Student: The target is a DUF5611 domain-containing protein, and its partner is a 72-residue minibinder.

Target sequence: MVREYPIKRGHYKHIEGDKLRKIIEDFFGHVEERNGKYYTSFGSLAKIEIYLKDKRTLVVSTTPKETYSKEEALETLRRYNRFLDVVTGYTAKERAEKLKKSVLKSEK

Starting binder: DEKKVQKIFVNILDPPAKENSEEDFEELVSNVFATLKPIYKYLRKKGFKISKREFVRAFEKAVEIVKKKFFQ

Predicted complex (target, then binder):
Amino acid sequence: MVREYPIKRGHYKHIEGDKLRKIIEDFFGHVEERNGKYYTSFGSLAKIEIYLKDKRTLVVSTTPKETYSKEEALETLRRYNRFLDVVTGYTAKERAEKLKKSVLKSEK
Amino acid sequence: DEKKVQKIFVNILDPPAKENSEEDFEELVSNVFATLKPIYKYLRKKGFKISKREFVRAFEKAVEIVKKKFFQ
Repeated sequence: MVREYPIKRGHYKHIEGDKLRKIIEDFFGHVEERNGKYYTSFGSLAKIEIYLKDKRTLVVSTTPKETYSKEEALETLRRYNRFLDVVTGYTAKERAEKLKKSVLKSEK
Repeated sequence: DEKKVQKIFVNILDPPAKENSEEDFEELVSNVFATLKPIYKYLRKKGFKISKREFVRAFEKAVEIVKKKFFQ
């Protein structure tokens, strides 16, 4: 499932260059980089693909494992969301509000 | 179709595990918001008669229903 997340204005300085890769490693472990995209896995997710569409947009694509426990899924969700807090500069509530506005403003 | 969509979202959000906190639920809700655009397009392609405003309202009502049922 592919998700696009807004990045708070002025927050790019905290994730530019090699900084995003290091953040991904801190949250998910081993990271492979190919063609400007980062690939890792964690917990209930067999694959996590991460890249910046632009300075204001984070793209995350996830593929679940075939099997995992409820406890594994919850730990993965919590870690995933803390990762988003750090990278985007928005809390979950702020992300929800921005994403709601994006749905309502979609081009024809 | 708004009530039908609302029930779909209630099922997606329900049941939260007993270990889930209200914070965990808010994060789940945020991530579902990140998928709403492709979900809306899919439903329109399948013939659902629902506006973007009605669609978002259906989701927000479903969030309130689940939240009150499990976190009051």

Where do they meet?

Tutor: The site spans helical target residues from Lys70 to Leu104, a strand bearing Met1, Arg3 and Tyr5, and a loop around Ser106. The binder faces it mainly with helices 2 and 3. All the structures and binding effects we discuss are computed predictions, not measurements.

Student: Binder Ser30, in helix 2, rests against target Ala92 and hydrogen-bonds to its backbone. Does Ser30→Trp improve or worsen binding?

Tutor: It is predicted to worsen it greatly. The mutant has no reliable pose, so its contacts are unknown. Probably the large indole cannot fit where serine sits so close to the target's backbone. The starting design remains the incumbent, the best so far, on which each mutant is built.

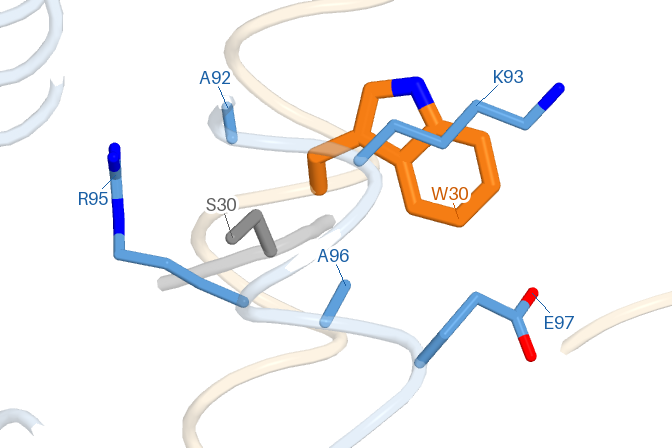
Ser30→Trp near target Ala92, Lys93 and Ala96, with the old side chain gray, the new one orange and target residues blue. Dashes in these pictures mark polar contacts in a single prediction; only those that persist from model to model count as bonds in the text.

Student: Glu27, also in helix 2, hydrogen-bonds to target Asn81 and touches Ala92. With only Glu27→Phe, how would affinity compare?

Tutor: Predicted affinity is much higher, and this becomes the incumbent. Phe27 lies against target Leu77, Tyr80 and Asn81. Covering that partly nonpolar patch plausibly outweighs the hydrogen bonds lost here and at binder Ser30 and Asn31.

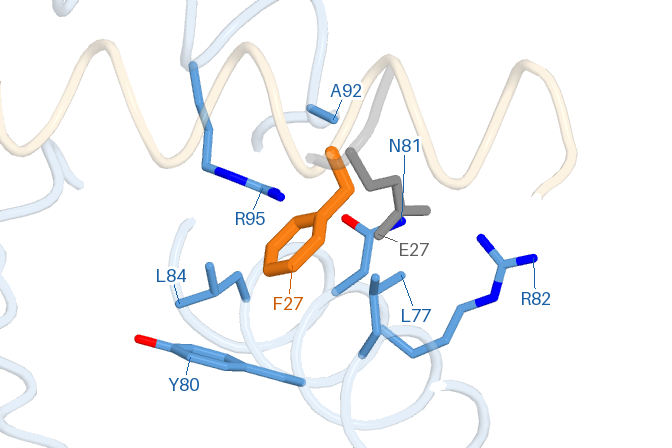
Glu27→Phe beside target Leu77, Tyr80 and Asn81.

Student: Along that helix, Phe33 touches target Ala96, Leu99 and Lys100, while Lys37 hydrogen-bonds to Ser102 and touches Val103. How would Phe33→Leu and Lys37→Trp, with Phe27→Ile at the Leu77 patch, change the interaction?

Tutor: They are expected to weaken it, so none is kept. Ile27 loses target Tyr80, Leu33 keeps the same neighbors, and Trp37 trades the Ser102 hydrogen bond for contact with Leu99. Either loss could matter, but the edits' effects cannot be separated.

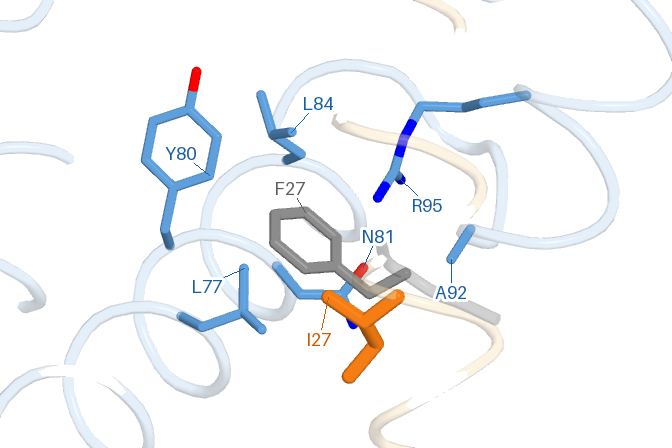
Phe27→Ile beside target Leu77, Tyr80 and Asn81.

Student: Ser21, in a binder loop, only grazes target Arg78. Does Ser21→Asp help or hurt?

Tutor: It hurts predicted binding badly and is dropped. Asp21 forms a salt bridge with Arg78, but binder Phe27 loses target Tyr80. The new pairing may pull the binder away from better packing.

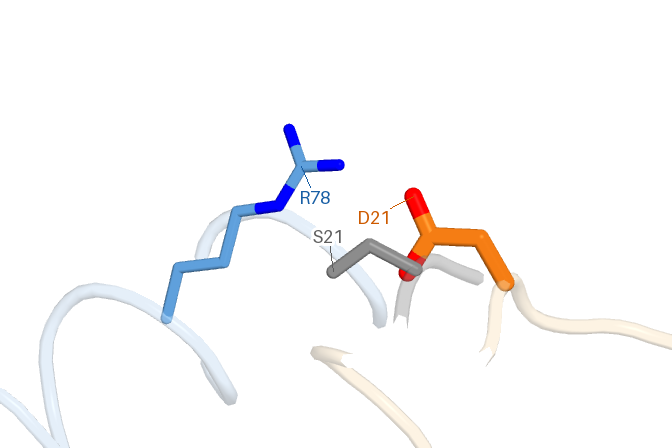
Ser21→Asp beside target Arg78.

Student: In the incumbent, Glu26 of helix 2 just brushes target Ala92. Imagine changing only Glu26→Asp. How does affinity compare?

Tutor: Computed affinity is comparable, so Glu26 stays. Asp26 makes a salt bridge with target Lys93, while binder Ala34 loses target Tyr5. These may offset each other, or the bridge may be worth little in competition with water.

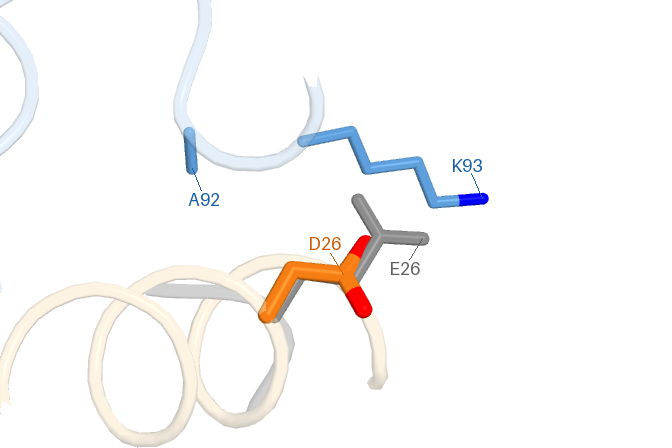
Glu26→Asp near target Ala92 and Lys93.

Student: Binder Phe33 still lies against target Ala96, Leu99 and Lys100. How would Phe33→Ala change the interaction?

Tutor: It is predicted to strengthen it, giving a new incumbent. Ala33 retains Ala96 and Leu99. Binder Leu36 and Phe59 now reach target Lys100, and binder Lys52 reaches Val103. Removing the ring apparently lets the surrounding helices settle closer.

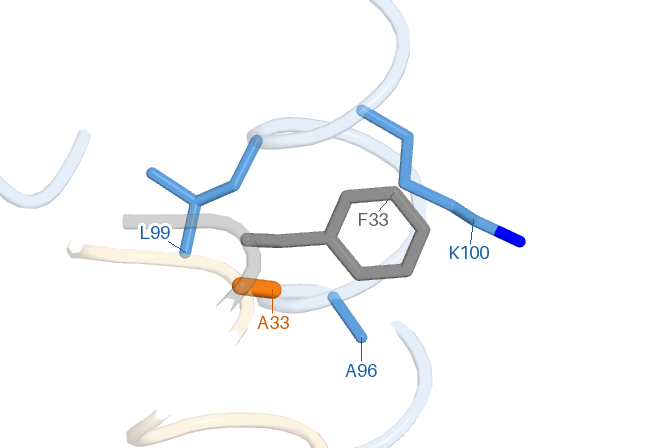
Phe33→Ala facing target Ala96, Leu99 and Lys100.

Student: Next door, binder Ala34 touches Arg3 and Tyr5 on the target's strand. Does Ala34→Phe improve or worsen binding?

Tutor: Neither; the prediction looks neutral, and Ala34 stays. Phe34 keeps those partners and adds target Leu99, and binder Asn31 gains a hydrogen bond to Arg3. However, binder Glu23 approaches target Asp85, and repulsion between these acids may cancel the gains.

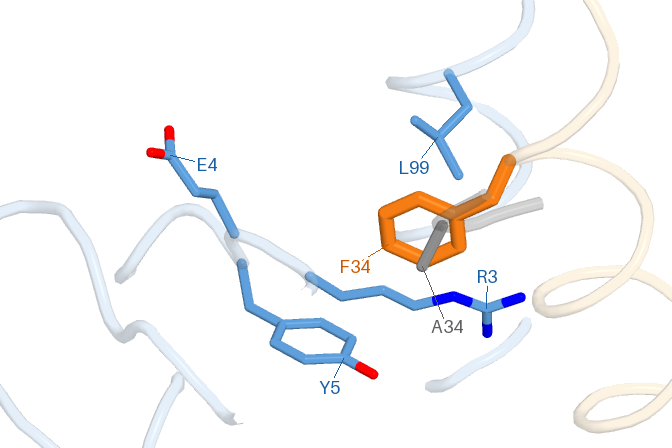
Ala34→Phe near target Arg3, Tyr5 and Leu99.

Student: Binder Phe27 now sits among target Leu77, Arg78, Asn81, Arg82 and Ala92, with its backbone hydrogen-bonded to Asn81. How would affinity compare with Phe27→Trp alone?

Tutor: Modelled affinity is far lower, so Phe27 stays. Trp27 has the same neighbors but lacks the backbone hydrogen bond. The larger ring may wedge the helix out of position.

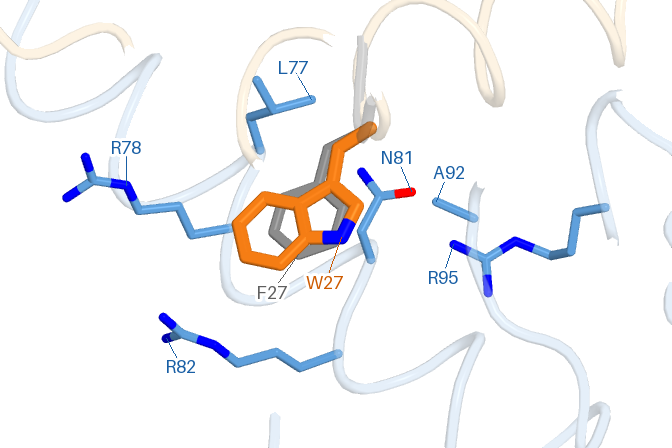
Phe27→Trp among target Leu77, Arg78, Asn81 and Arg82.

Student: In helix 2, Asn31 touches target Tyr80 and hydrogen-bonds to Asn81 and, through its backbone, Arg3. Lys41 scarcely reaches target Lys108. What would Asn31→Val and Lys41→Tyr do, together with Phe27→Glu in the pocket just described?

Tutor: They likely wouldn't change predicted binding, and the incumbent stands. Glu27 keeps target Leu77 and Asn81 and forms a salt bridge with Arg82. Val31 lies against Arg3 and Tyr80, while Tyr41 hydrogen-bonds to Ser106 and touches Lys108. Together these may compensate for the missing ring at 27.

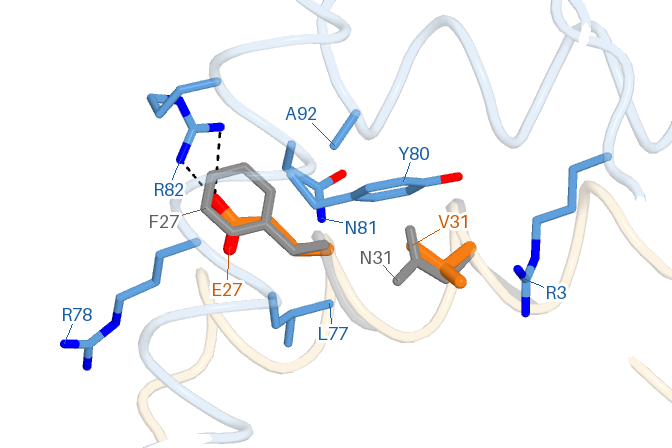
Phe27→Glu and Asn31→Val near target Arg3, Tyr80, Asn81 and Arg82.

Student: Thr35, in helix 2, contacts target Met1 and Arg3. Is binding better or worse with Thr35→Asp?

Tutor: Neither, by prediction, so the incumbent holds. Asp35 pairs with the charge of Arg3 but gives up threonine's packing, and binder Lys52 no longer rests on target Ser106. It looks like an even trade.

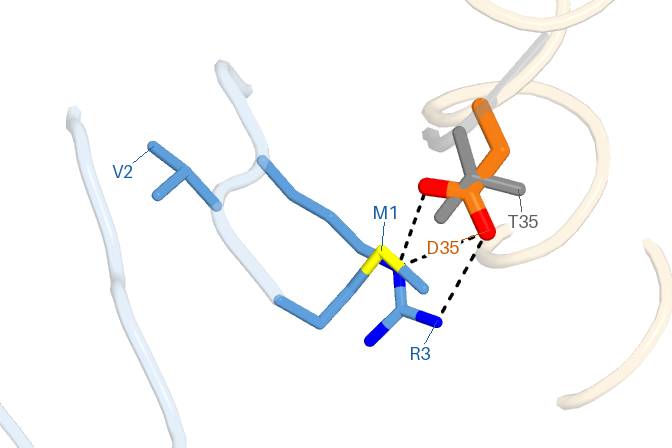
Thr35→Asp beside target Met1, Val2 and Arg3.

Student: Binder loop residue Asn20 skims target Leu74. Suppose the only edit is Asn20→Met. How does affinity compare?

Tutor: Expected affinity is roughly unchanged, leaving the incumbent in place. Met20 only brushes target Leu74 and Leu77, probably burying too little surface to matter.

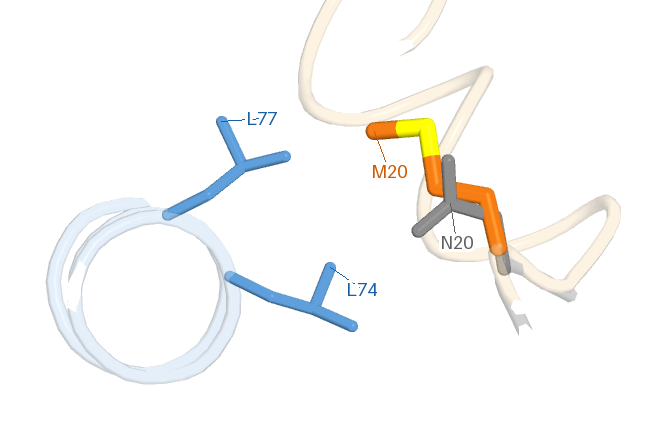
Asn20→Met near target Leu74 and Leu77.

Student: Asp24, in helix 2, touches target Leu74 and forms a salt bridge with Arg78. Binder Phe27 occupies its pocket, and Lys37 meets target Ser102 and Val103. How would Asp24→Glu, Phe27→Glu and Lys37→Gln change the interaction?

Tutor: They are predicted to weaken it sharply and are discarded. Glu24 loses the Arg78 bridge, Glu27 pairs with Arg82, and Gln37 still hydrogen-bonds to Ser102. Since Glu27 also appears in a neutral combination, the lost bridge is a reasonable suspect, though no mutant isolates it.

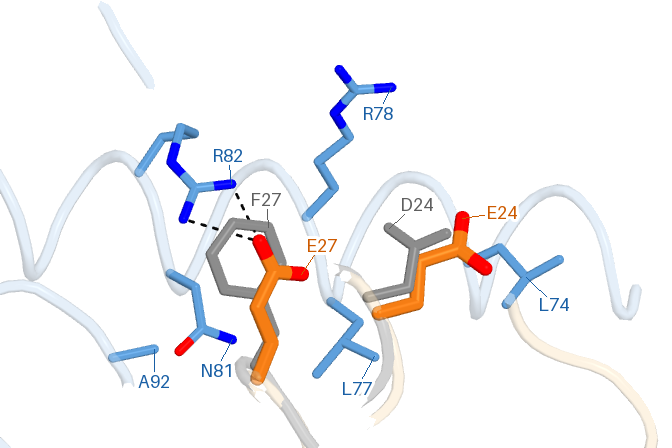
Phe27→Glu and Asp24→Glu near target Leu74, Leu77, Arg78 and Arg82.

Student: Glu19, in helix 1, hardly contacts target Arg78. Does Glu19→Phe improve or worsen binding when combined with Asn20→Met, near target Leu74, and Thr35→Asp, against Met1 and Arg3?

Tutor: The combination improves predicted binding, and all three edits enter the incumbent. Phe19 leans on target Lys70, Met20 settles on Leu74, and Asp35 bridges to Arg3 while retaining Met1. The latter two edits are neutral alone, so Phe19 may supply the gain, or the edits may cooperate, perhaps by forming a nonpolar patch at 19 and 20.

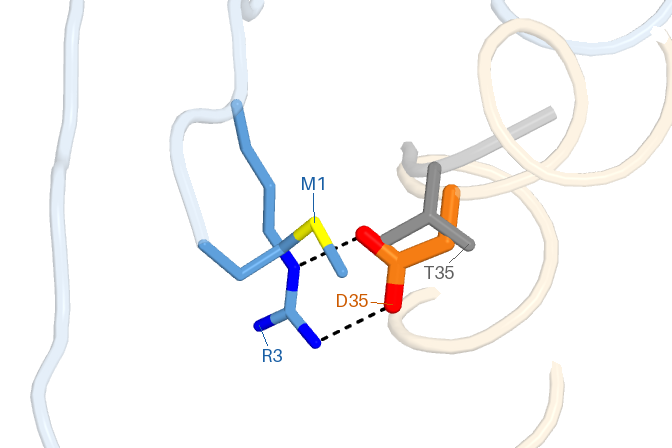
Thr35→Asp beside target Met1 and Arg3.

Student: Binder Phe27 still contacts target Leu77, Arg78, Asn81, Arg82 and Ala92. How would affinity compare with just Phe27→Asp?

Tutor: Predicted affinity is about the same, and Phe27 is retained. Asp27 keeps Leu77 and Asn81 and forms a salt bridge with Arg82, which binder Glu23 gives up. In this background, charge pairing seems able to stand in for the ring's packing.

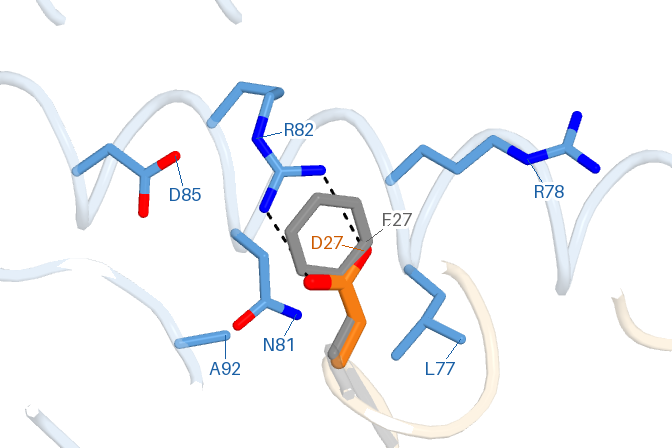
Phe27→Asp among target Leu77, Asn81 and Arg82.

Student: Its neighbor Leu28 makes only glancing contact with target Leu77. How would Leu28→Ala change the interaction?

Tutor: Little change is predicted, so Leu28 stays. Ala28 is similarly peripheral, which probably explains the indifference. A new hydrogen bond from binder Lys52 to the backbone of target Lys108 brings no evident benefit.

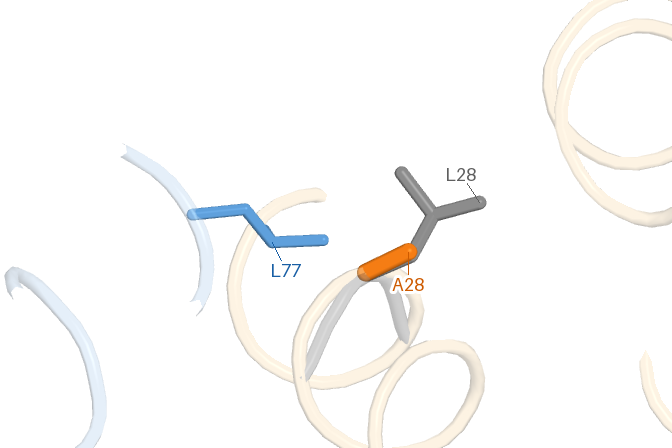
Leu28→Ala near target Leu77.

Student: Binder Lys37 hydrogen-bonds to target Ser102 and lies against Val103. Does Lys37→His help or hurt?

Tutor: Neither; it is computed to be neutral, and Lys37 remains. His37 instead hydrogen-bonds to target Ser106 and touches Lys108, apparently an equivalent set of partners.

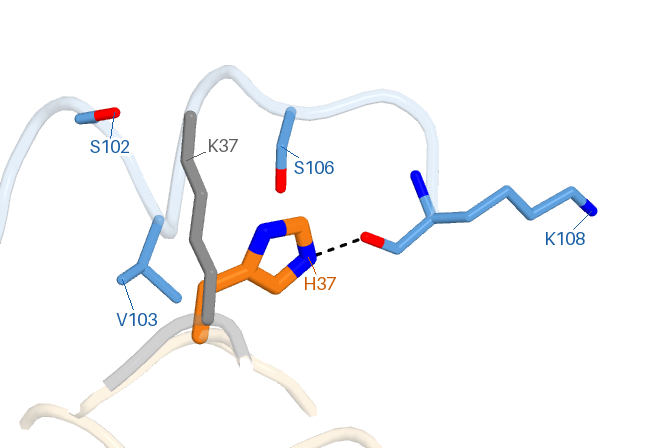
Lys37→His near target Ser102, Val103, Ser106 and Lys108.

Student: Binder Glu26 now touches target Lys93, Ser30 touches Ala92 and hydrogen-bonds to Arg95, and Ala33 meets Ala96 and Leu99. With Glu26→Gln, Ser30→Asp and Ala33→Ser, how would affinity compare?

Tutor: Modelled affinity is lower, so the incumbent stands. Gln26 touches target Ala92 and Lys93, Asp30 forms a salt bridge with Arg95, and Ser33 keeps alanine's neighbors, while binder Lys37 loses its hydrogen bond to Ser102. Stripping water from the more polar groups at 30 and 33 may cost more than the bridge repays, but no single edit can be blamed.

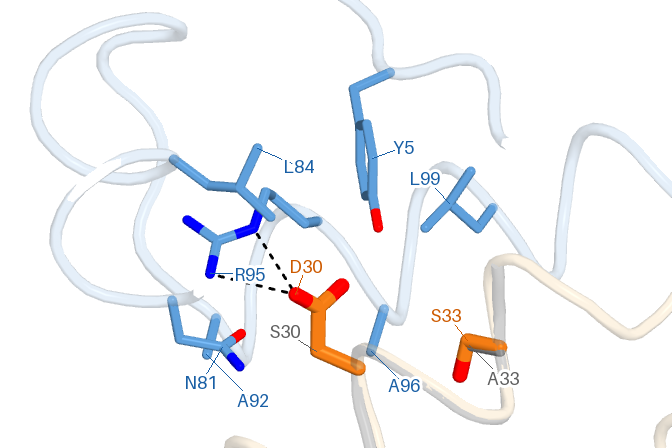
Ser30→Asp and Ala33→Ser near target Ala92, Arg95, Ala96 and Leu99.

Student: Which design ranks best overall?

Tutor: The one carrying Glu19→Phe, Asn20→Met, Glu27→Phe, Phe33→Ala and Thr35→Asp. It is predicted to bind far better than the start, with a confidently modelled interface.

Its sequence: DEKKVQKIFVNILDPPAKFMSEEDFEFLVSNVAADLKPIYKYLRKKGFKISKREFVRAFEKAVEIVKKKFFQ

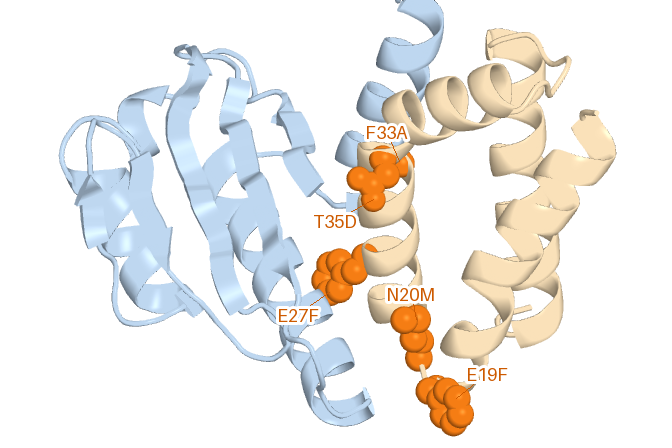
The whole final complex, with the target pale blue, the binder pale orange and side chains that differ from the start as orange spheres.

Student: What does this target want from a binder?

Tutor: The predictions favor a close-fitting helix 2, with small residues facing target Ala92, Ala96 and Leu99: serine at 30 and alanine at 33. At 27 they favor phenylalanine against target Leu77 and Asn81, although aspartate paired with Arg82 does about as well in the best design. They also favor nonpolar Phe19 and Met20 over target Lys70 and Leu74, as a set with acidic Asp35 beside Arg3.

The best design keeps binder Asp24 paired with target Arg78, and a hydrogen-bonding residue at 37, where lysine or histidine serves. Binder Leu36, Val56 and Phe59 cover the target around Lys100 and Val103, and Glu60 pairs with Lys100, though no mutant tests those positions.

The predictions argue against tryptophan at 27 or 30, phenylalanine at 33 and aspartate at 21. No single edit that adds a salt bridge improves on its incumbent, so they favor getting the side chains to fit before adding charge pairs.